Researcher: The target is prebacteriocin from Lacticaseibacillus: MKKQETQLFEAIDVAYADPEIAKQDDLRKLLFTSAQHLQNGDPYQMVAVKLKNSISRYVALHQLDAPDALNKLYMKIGPMDDRDWGLTQIFR

The starting binder is an antibody Fv: VH: QITLKESGPTLVKPTQTLTLTCTFSGFSLATRIGTDSWIRQPPGKALEWLALIRIFGSTANNPSLKSRLTVTKDTSKNQVVLTMTNMDPVDTATYYCARAESSGYFAYWGQGTLVTVSS VL: DIQMTQSPSSLSTSVGDRVTITCRASQGISEFVAWYQQKPGKAPKLLIYEASKLQSGVASRFSGSGSGTDFTFTISSLQPEDVATYFCQQYRTPPWTFGQGTKLEIK

Co-folded model of the target and the binder:
Amino acid sequence: MKKQETQLFEAIDVAYADPEIAKQDDLRKLLFTSAQHLQNGDPYQMVAVKLKNSISRYVALHQLDAPDALNKLYMKIGPMDDRDWGLTQIFR
Amino acid sequence: QITLKESGPTLVKPTQTLTLTCTFSGFSLATRIGTDSWIRQPPGKALEWLALIRIFGSTANNPSLKSRLTVTKDTSKNQVVLTMTNMDPVDTATYYCARAESSGYFAYWGQGTLVTVSS
Amino acid sequence: DIQMTQSPSSLSTSVGDRVTITCRASQGISEFVAWYQQKPGKAPKLLIYEASKLQSGVASRFSGSGSGTDFTFTISSLQPEDVATYFCQQYRTPPWTFGQGTKLEIK
């Protein structure tokens, strides 16, 4: 497993255990599913891009009610999707 | 019906490495969501959280003991293992494994095992 | 680390009395407090989580309240089987930390 992939996996794992996130079933499902995609071999940049997009939509919708741990996760995964723009273009 | 049981030595000499195993019954670690921790209680003292292993395999150790602790999970054996190096008489305590299925509160506990560190 | 300061350290009261135990966190932990009962020679038993939510299978005479830094655990009517030590625990931020406990006895 590559270093960045391991870091993404660990960031998701930490957020999944956050008590504020644990109260939100949709967030727990989002994070669990993202980790399953990594375990199934999906490219980590693709998982990172999709997760960031989902987090951005959640934060926009819930504003002050969004858990702070979700913003922390977003900031941790931000650099991961910038490394390989070519891989994210595969979905076009 | 979920049960946790600690196993390992009850007497350890100073400087030795302690290895404790938590065996889970009534469910599979491979399929059931949860975070598993090791927690100790010196005689007559407060509980002290030692380390955890999360659902997807990441770990965290109590910073006061960080370099001494390793936690691993073997889902094929339904076990979580704690390794603690350089044991000292102050480490004498009852050691528990405990499971949290949502966040950091523990609904399931083993019975505990007393580990005495003495020459 | 977040310290959990629990009071009183011991309490002796009568069957049927209302028991109140408090726990104070050294910094804000929202509602992320659990309360445990521990009898001699036994593992802790979870009673309350998320400050006020009753764990499945726990008697309704146990309750909890609070948010932020100040938390209260209550037994509405003490029963003989409630003789034990009670602990609070914060689970907002690792490392998880526990109060020193309150030893509850019956007069």

Where do they meet?

Modeller: On a mostly helical patch. With each chain numbered sequentially, VH Ile33, Ile55 and Phe56 cover a hydrophobic surface around target Tyr16 and Phe32, while CDR-H2 hydrogen-bonds to target Asp13. CDR-H3 reaches target Pro19 and Arg28, and VL meets target Asp18, Pro19, Glu20 and Lys23. All structures and outcomes here are computed, not measured, with each effect inferred by comparing how predicted interfaces score.

Researcher: What does VH p.Ile33Ala + p.Arg54Lys + p.Phe56Trp do?

Modeller: Predicted affinity is lower than for the start. VH Ile33 lay against target Tyr16 and Phe32, VH Arg54 against target Asp13 and Val14, and VH Phe56 among target Phe9, Phe32 and Ala35. The mutant cannot be placed reliably, and no single substitution can be blamed.

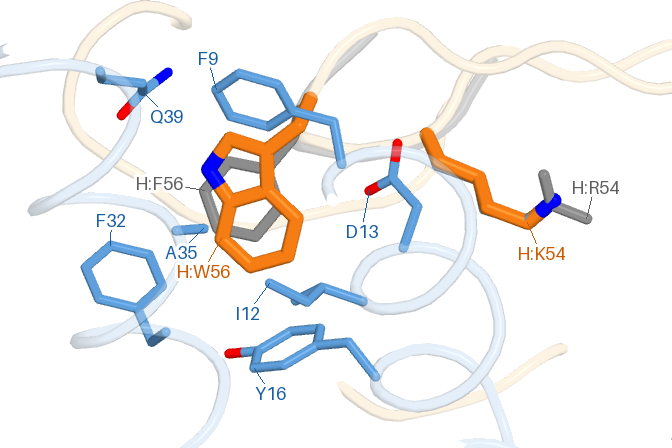
VH p.Phe56Trp + p.Arg54Lys near target Phe9, Asp13 and Phe32, with old side chains gray, new ones orange and target residues blue. Here and below, any dashes link polar atoms that lie close in one sampled model; some don't hold up in repeat predictions, and the text doesn't count them.

Researcher: And VH p.Gly57Arg + VH p.Ser103Val + VL p.Phe32Ile?

Modeller: That is expected to hurt, so the start remains the running best. VH Gly57 grazed target Asp13, while VH Ser103 and VL Phe32 both met target Pro19. Crowding or loss of the aromatic ring might be responsible, but the new contacts are uncertain.

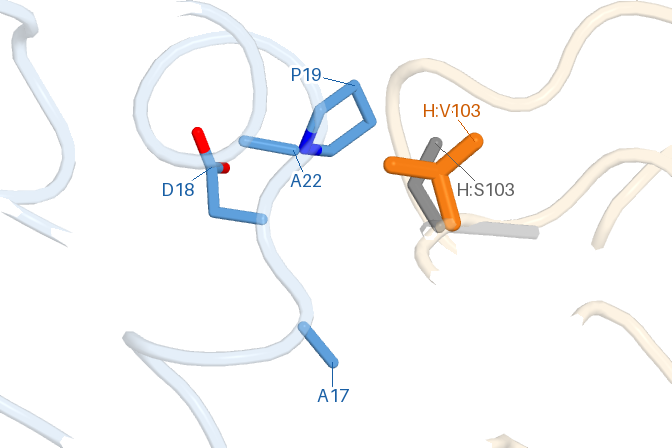
VH p.Ser103Val beside target Ala17, Pro19 and Ala22.

Researcher: What about VH p.Ser102Arg?

Modeller: Predicted affinity increases, making this the running best. The CDR-H3 serine had a backbone hydrogen bond with target Arg28. Arginine reaches further, forming a salt bridge with target Asp25, hydrogen-bonding to the backbone of target Ala22 and lying along Arg28. These gains apparently outweigh the nearby like charge and a lost salt bridge between VL Arg92 and target Asp18.

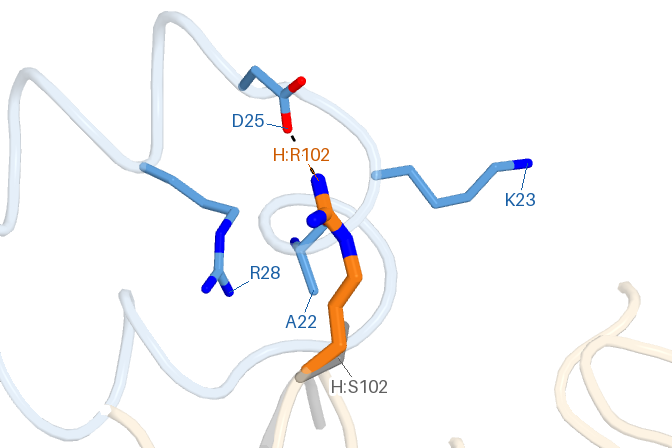
VH p.Ser102Arg with target Ala22, Asp25 and Arg28.

Researcher: How does VL p.Phe32Met fare?

Modeller: It is far inferior by the score. The CDR-L1 ring rested on target Pro19, Glu20 and Lys23. No dependable binding mode emerges with methionine, which suggests that a flexible chain cannot replace that broad, flat face.

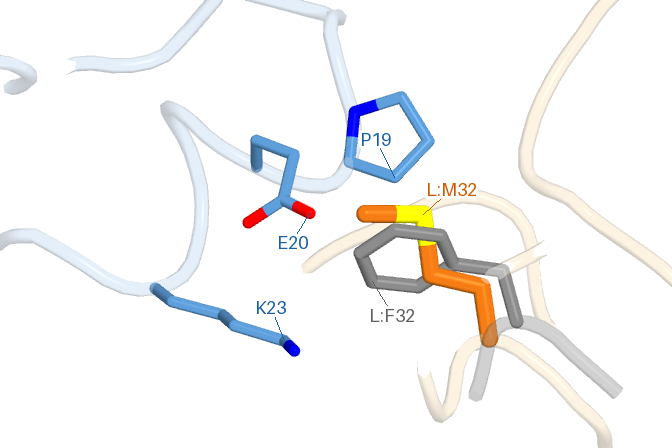
VL p.Phe32Met beside target Pro19, Glu20 and Lys23.

Researcher: And VH p.Ile33Thr + VH p.Phe56Glu + VL p.Tyr91Phe?

Modeller: Predicted affinity decreases sharply, leaving the geometry unresolved. The VH substitutions put polarity and charge where hydrophobic side chains met target Phe32, and the VL ring that touched target Pro19 loses its hydroxyl. Glutamate near target Asp13 is a plausible culprit, though it is not isolated.

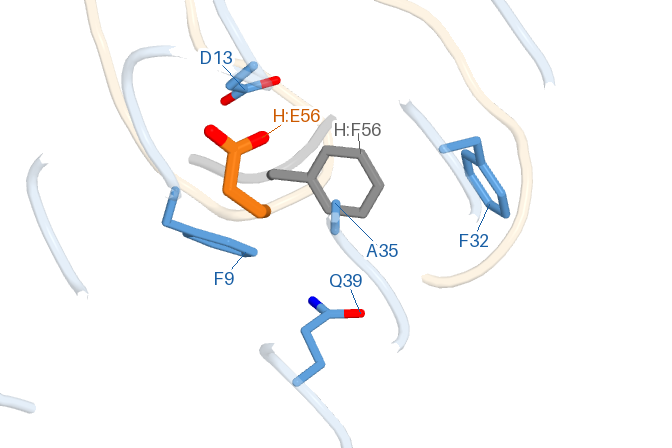
VH p.Phe56Glu, overlaid on the earlier design's pose, with target Phe9, Asp13 and Phe32.

Researcher: What happens with VH p.Phe56Tyr?

Modeller: It is predicted to destabilize the complex. Tyrosine still touches target Phe9, Ala35 and Gln39, but loses target Phe32. Backbone hydrogen bonds from VH positions 56, 57 and 58 to target Asp13 disappear, as does VH Arg54's contact with target Val14, although VL Arg92 regains its bridge to target Asp18. Accommodating the hydroxyl probably shifts the loop.

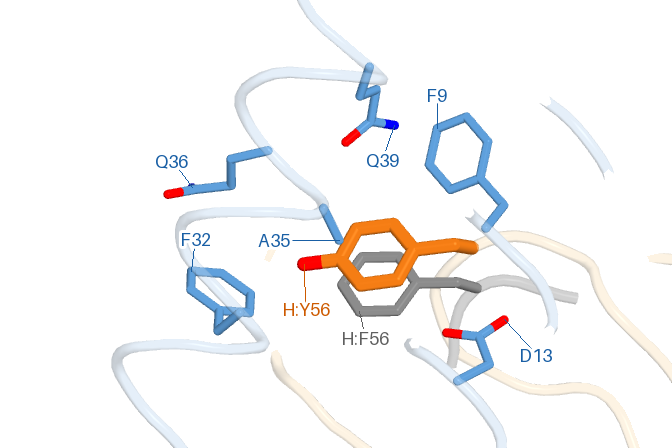
VH p.Phe56Tyr among target Phe9, Asp13, Phe32 and Gln39.

Researcher: And VH p.Ile55Ala?

Modeller: Predicted affinity is higher, and it joins VH Arg102 in the running best. Alanine keeps isoleucine's contact with target Tyr16 and adds a backbone hydrogen bond to target Asp13. Neighbouring VH Phe56 gains target Tyr16 while leaving target Gln39. The smaller side chain may let CDR-H2 settle closer.

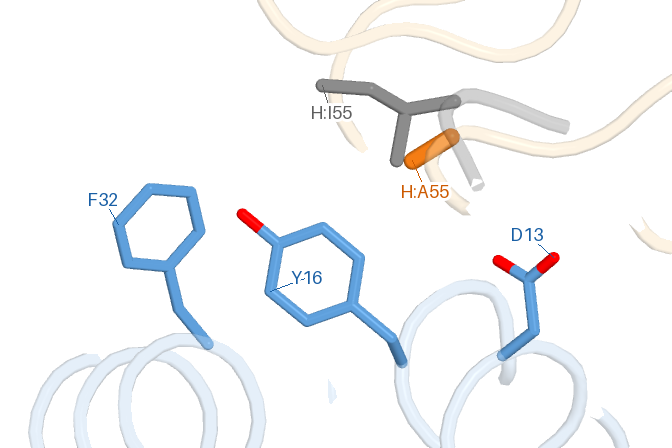
VH p.Ile55Ala with target Asp13, Tyr16 and Phe32.

Researcher: What does VH p.Ser58Ala do?

Modeller: It is expected to hurt badly. Serine sat against target Glu10 and hydrogen-bonded to target Asp13 through backbone and side chain. The mutant's placement is unreliable, but alanine removes only the hydroxyl, so that group's bond to the carboxylate is probably important.

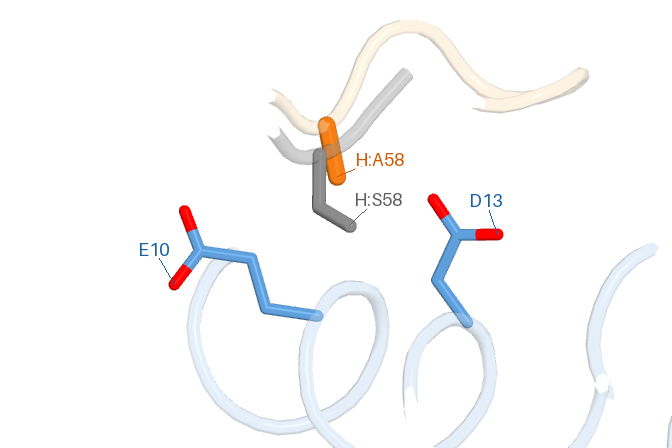
VH p.Ser58Ala, overlaid on the earlier design's pose, with target Glu10 and Asp13.

Researcher: How about VH p.Phe56Met?

Modeller: Predicted affinity is much lower. In the running best, this phenylalanine nestles against target Asp13, Tyr16, Phe32 and Ala35. Methionine yields no trustworthy complex, suggesting that hydrophobicity alone is insufficient here.

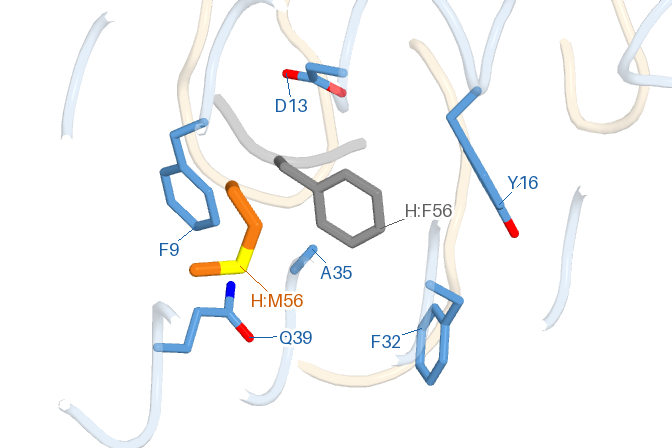
VH p.Phe56Met, overlaid on the earlier design's pose, with target Tyr16, Phe32 and Ala35.

Researcher: And VH p.Phe56Ile?

Modeller: By the score it is far inferior, and its contacts cannot be assigned. Isoleucine is shorter and branches near the backbone, so it presumably cannot fill the ring's place against target Tyr16 and Phe32.

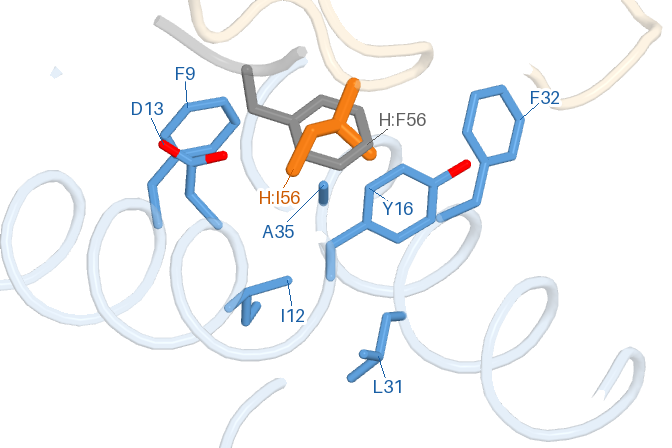
VH p.Phe56Ile among target Phe9, Asp13, Tyr16 and Phe32.

Researcher: What about VH p.Ser58Gln?

Modeller: It is predicted to destabilize the complex severely, with no settled arrangement to inspect. Glutamine can donate hydrogen bonds, but is probably too long to meet target Asp13 as serine did. Taken with alanine, this points to a need for both small size and a hydroxyl.

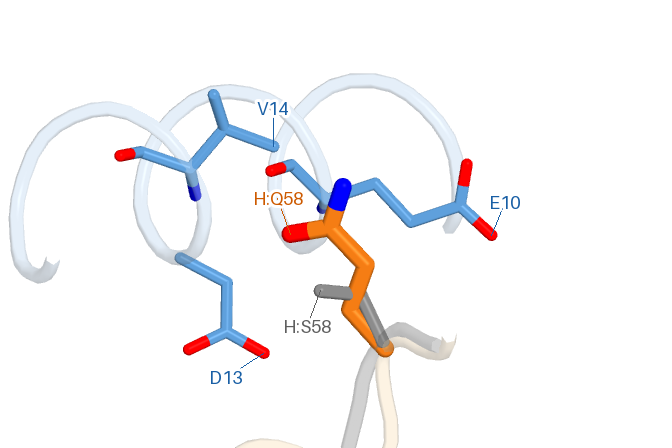
VH p.Ser58Gln, overlaid on the earlier design's pose, with target Glu10, Asp13 and Val14.

Researcher: And VH p.Gly57Lys + p.Glu101Arg + p.Arg102Tyr?

Modeller: Predicted affinity decreases greatly. VH Gly57 had a backbone hydrogen bond to target Asp13, VH Glu101 skimmed target Arg28, and VH Arg102 paired with target Asp25. Tyrosine cannot keep that salt bridge, and the new arginine may repel Arg28. Without a credible structure or separate substitutions, the cause stays open.

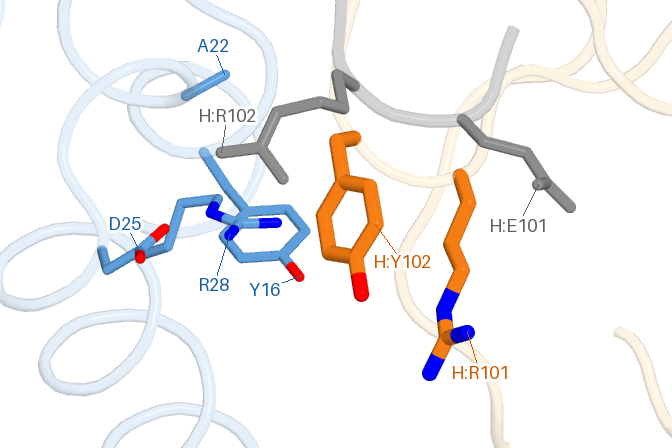
VH p.Arg102Tyr + p.Glu101Arg near target Ala22, Asp25 and Arg28.

Researcher: How does VH p.Ala100Ser fare?

Modeller: Predicted affinity is essentially unchanged, so alanine stays. Neither residue makes lasting contact with the target from this CDR-H3 position, leaving the added hydroxyl no evident partner there.

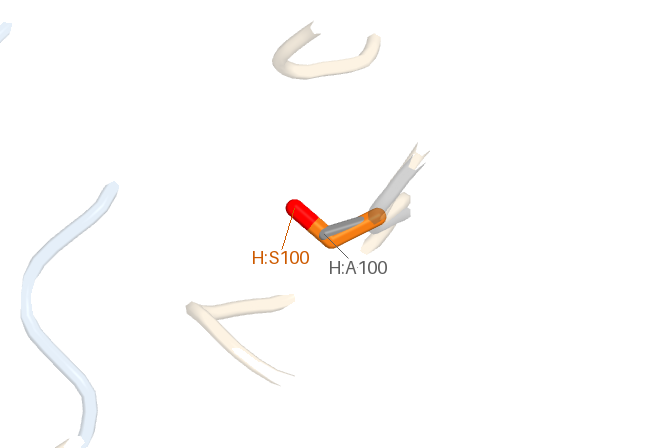
VH p.Ala100Ser, with no target residue near enough to draw.

Researcher: And VH p.Ser103Gly?

Modeller: It is expected to help and is carried forward. Serine pressed against target Pro19, whereas glycine only brushes target Ala17, Pro19 and Ala22. The contacts do not explain the gain, though glycine's backbone freedom might ease the fit of CDR-H3.

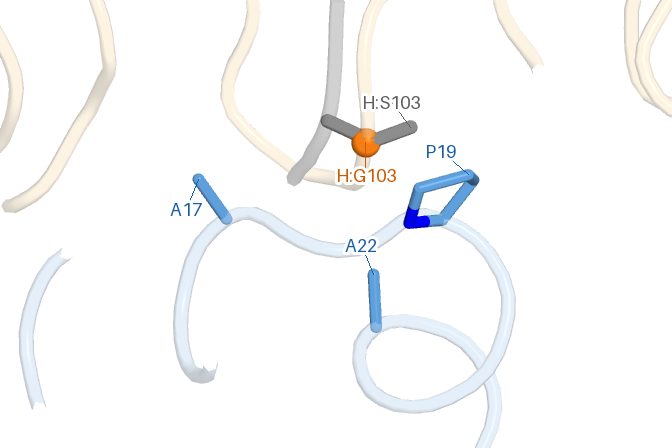
VH p.Ser103Gly beside target Ala17, Pro19 and Ala22.

Researcher: What does VH p.Phe56Glu + p.Ser58His + p.Gly103Glu do?

Modeller: Predicted affinity is far lower, and the binding mode is unclear. The mutant gives up the ring against target Phe32 and the hydroxyl bonded to target Asp13, while adding bulk and charge near target Pro19. Any of these could contribute.

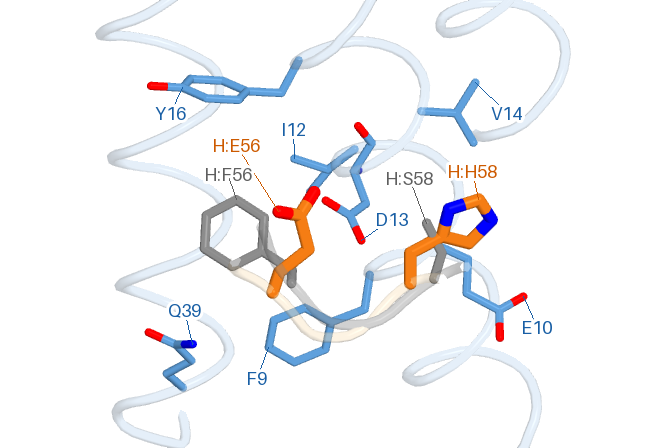
VH p.Phe56Glu + p.Ser58His, overlaid on the earlier design's pose, with target Phe9, Glu10 and Asp13.

Researcher: How about VL p.Glu50Ile?

Modeller: It is inferior to the running best by the score. The CDR-L2 glutamate lay alongside target Lys23 and formed a salt bridge with it, whereas isoleucine hardly reaches it. The bridge from VL Arg92 to target Asp18, present again in the running best, is also lost. An acid seems to suit this lysine better than a branched hydrocarbon.

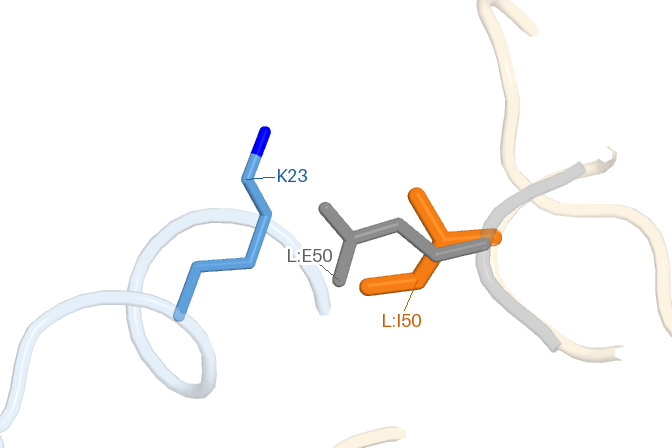
VL p.Glu50Ile beside target Lys23.

Researcher: And VH p.Ile33Pro + VH p.Phe106Leu + VL p.Glu31Asp?

Modeller: Together they are predicted to stabilize the complex, and all are kept. Proline in CDR-H1 preserves contact with target Tyr16 and Phe32, and aspartate in CDR-L1 preserves the salt bridge to target Lys23. VH position 106 has no persistent target contact either way, and VL Glu50 loses its bridge to Lys23. These contacts do not account for the improvement, and no substitution can be credited alone.

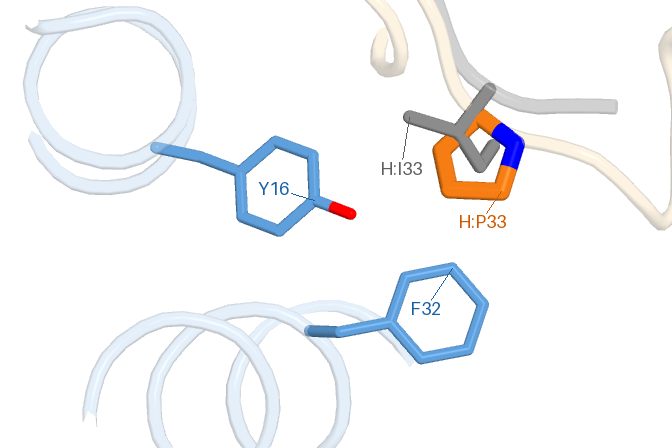
VH p.Ile33Pro with target Tyr16 and Phe32.

Researcher: Which design ranks highest overall?

Modeller: The one carrying VH p.Ile33Pro + p.Ile55Ala + p.Ser102Arg + p.Ser103Gly + p.Phe106Leu, together with VL p.Glu31Asp. Its predicted affinity is far higher than the start's, and its interface is modelled with confidence.

Its sequence is: VH: QITLKESGPTLVKPTQTLTLTCTFSGFSLATRPGTDSWIRQPPGKALEWLALIRAFGSTANNPSLKSRLTVTKDTSKNQVVLTMTNMDPVDTATYYCARAERGGYLAYWGQGTLVTVSS VL: DIQMTQSPSSLSTSVGDRVTITCRASQGISDFVAWYQQKPGKAPKLLIYEASKLQSGVASRFSGSGSGTDFTFTISSLQPEDVATYFCQQYRTPPWTFGQGTKLEIK

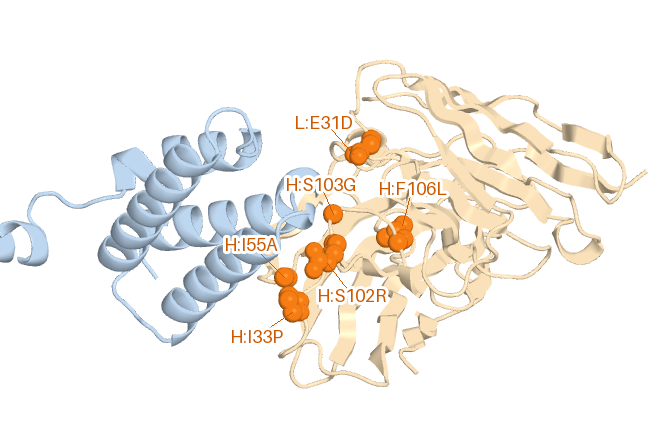
The whole final complex, with the target pale blue, the binder pale orange and side chains that differ from the start as orange spheres.

Researcher: So what does this target want from a binder?

Modeller: The predictions favor a compact CDR-H2 whose backbone, from VH Ala55 to Ser58, hydrogen-bonds to target Asp13, supported by the serine hydroxyl. They favor phenylalanine at VH 56 against target Phe9, Tyr16 and Phe32, and another at VL 32 across target Pro19, Glu20 and Lys23. In CDR-H3 they prefer arginine at VH 102, reaching target Asp25, followed by glycine. Acidic side chains at VL 31 and 50 flank target Lys23 in the best model.

They argue against swapping either of those phenylalanines for a non-aromatic residue, adding a hydroxyl to VH Phe56, trimming or enlarging VH Ser58, and putting a hydrophobic residue such as isoleucine at VL 50.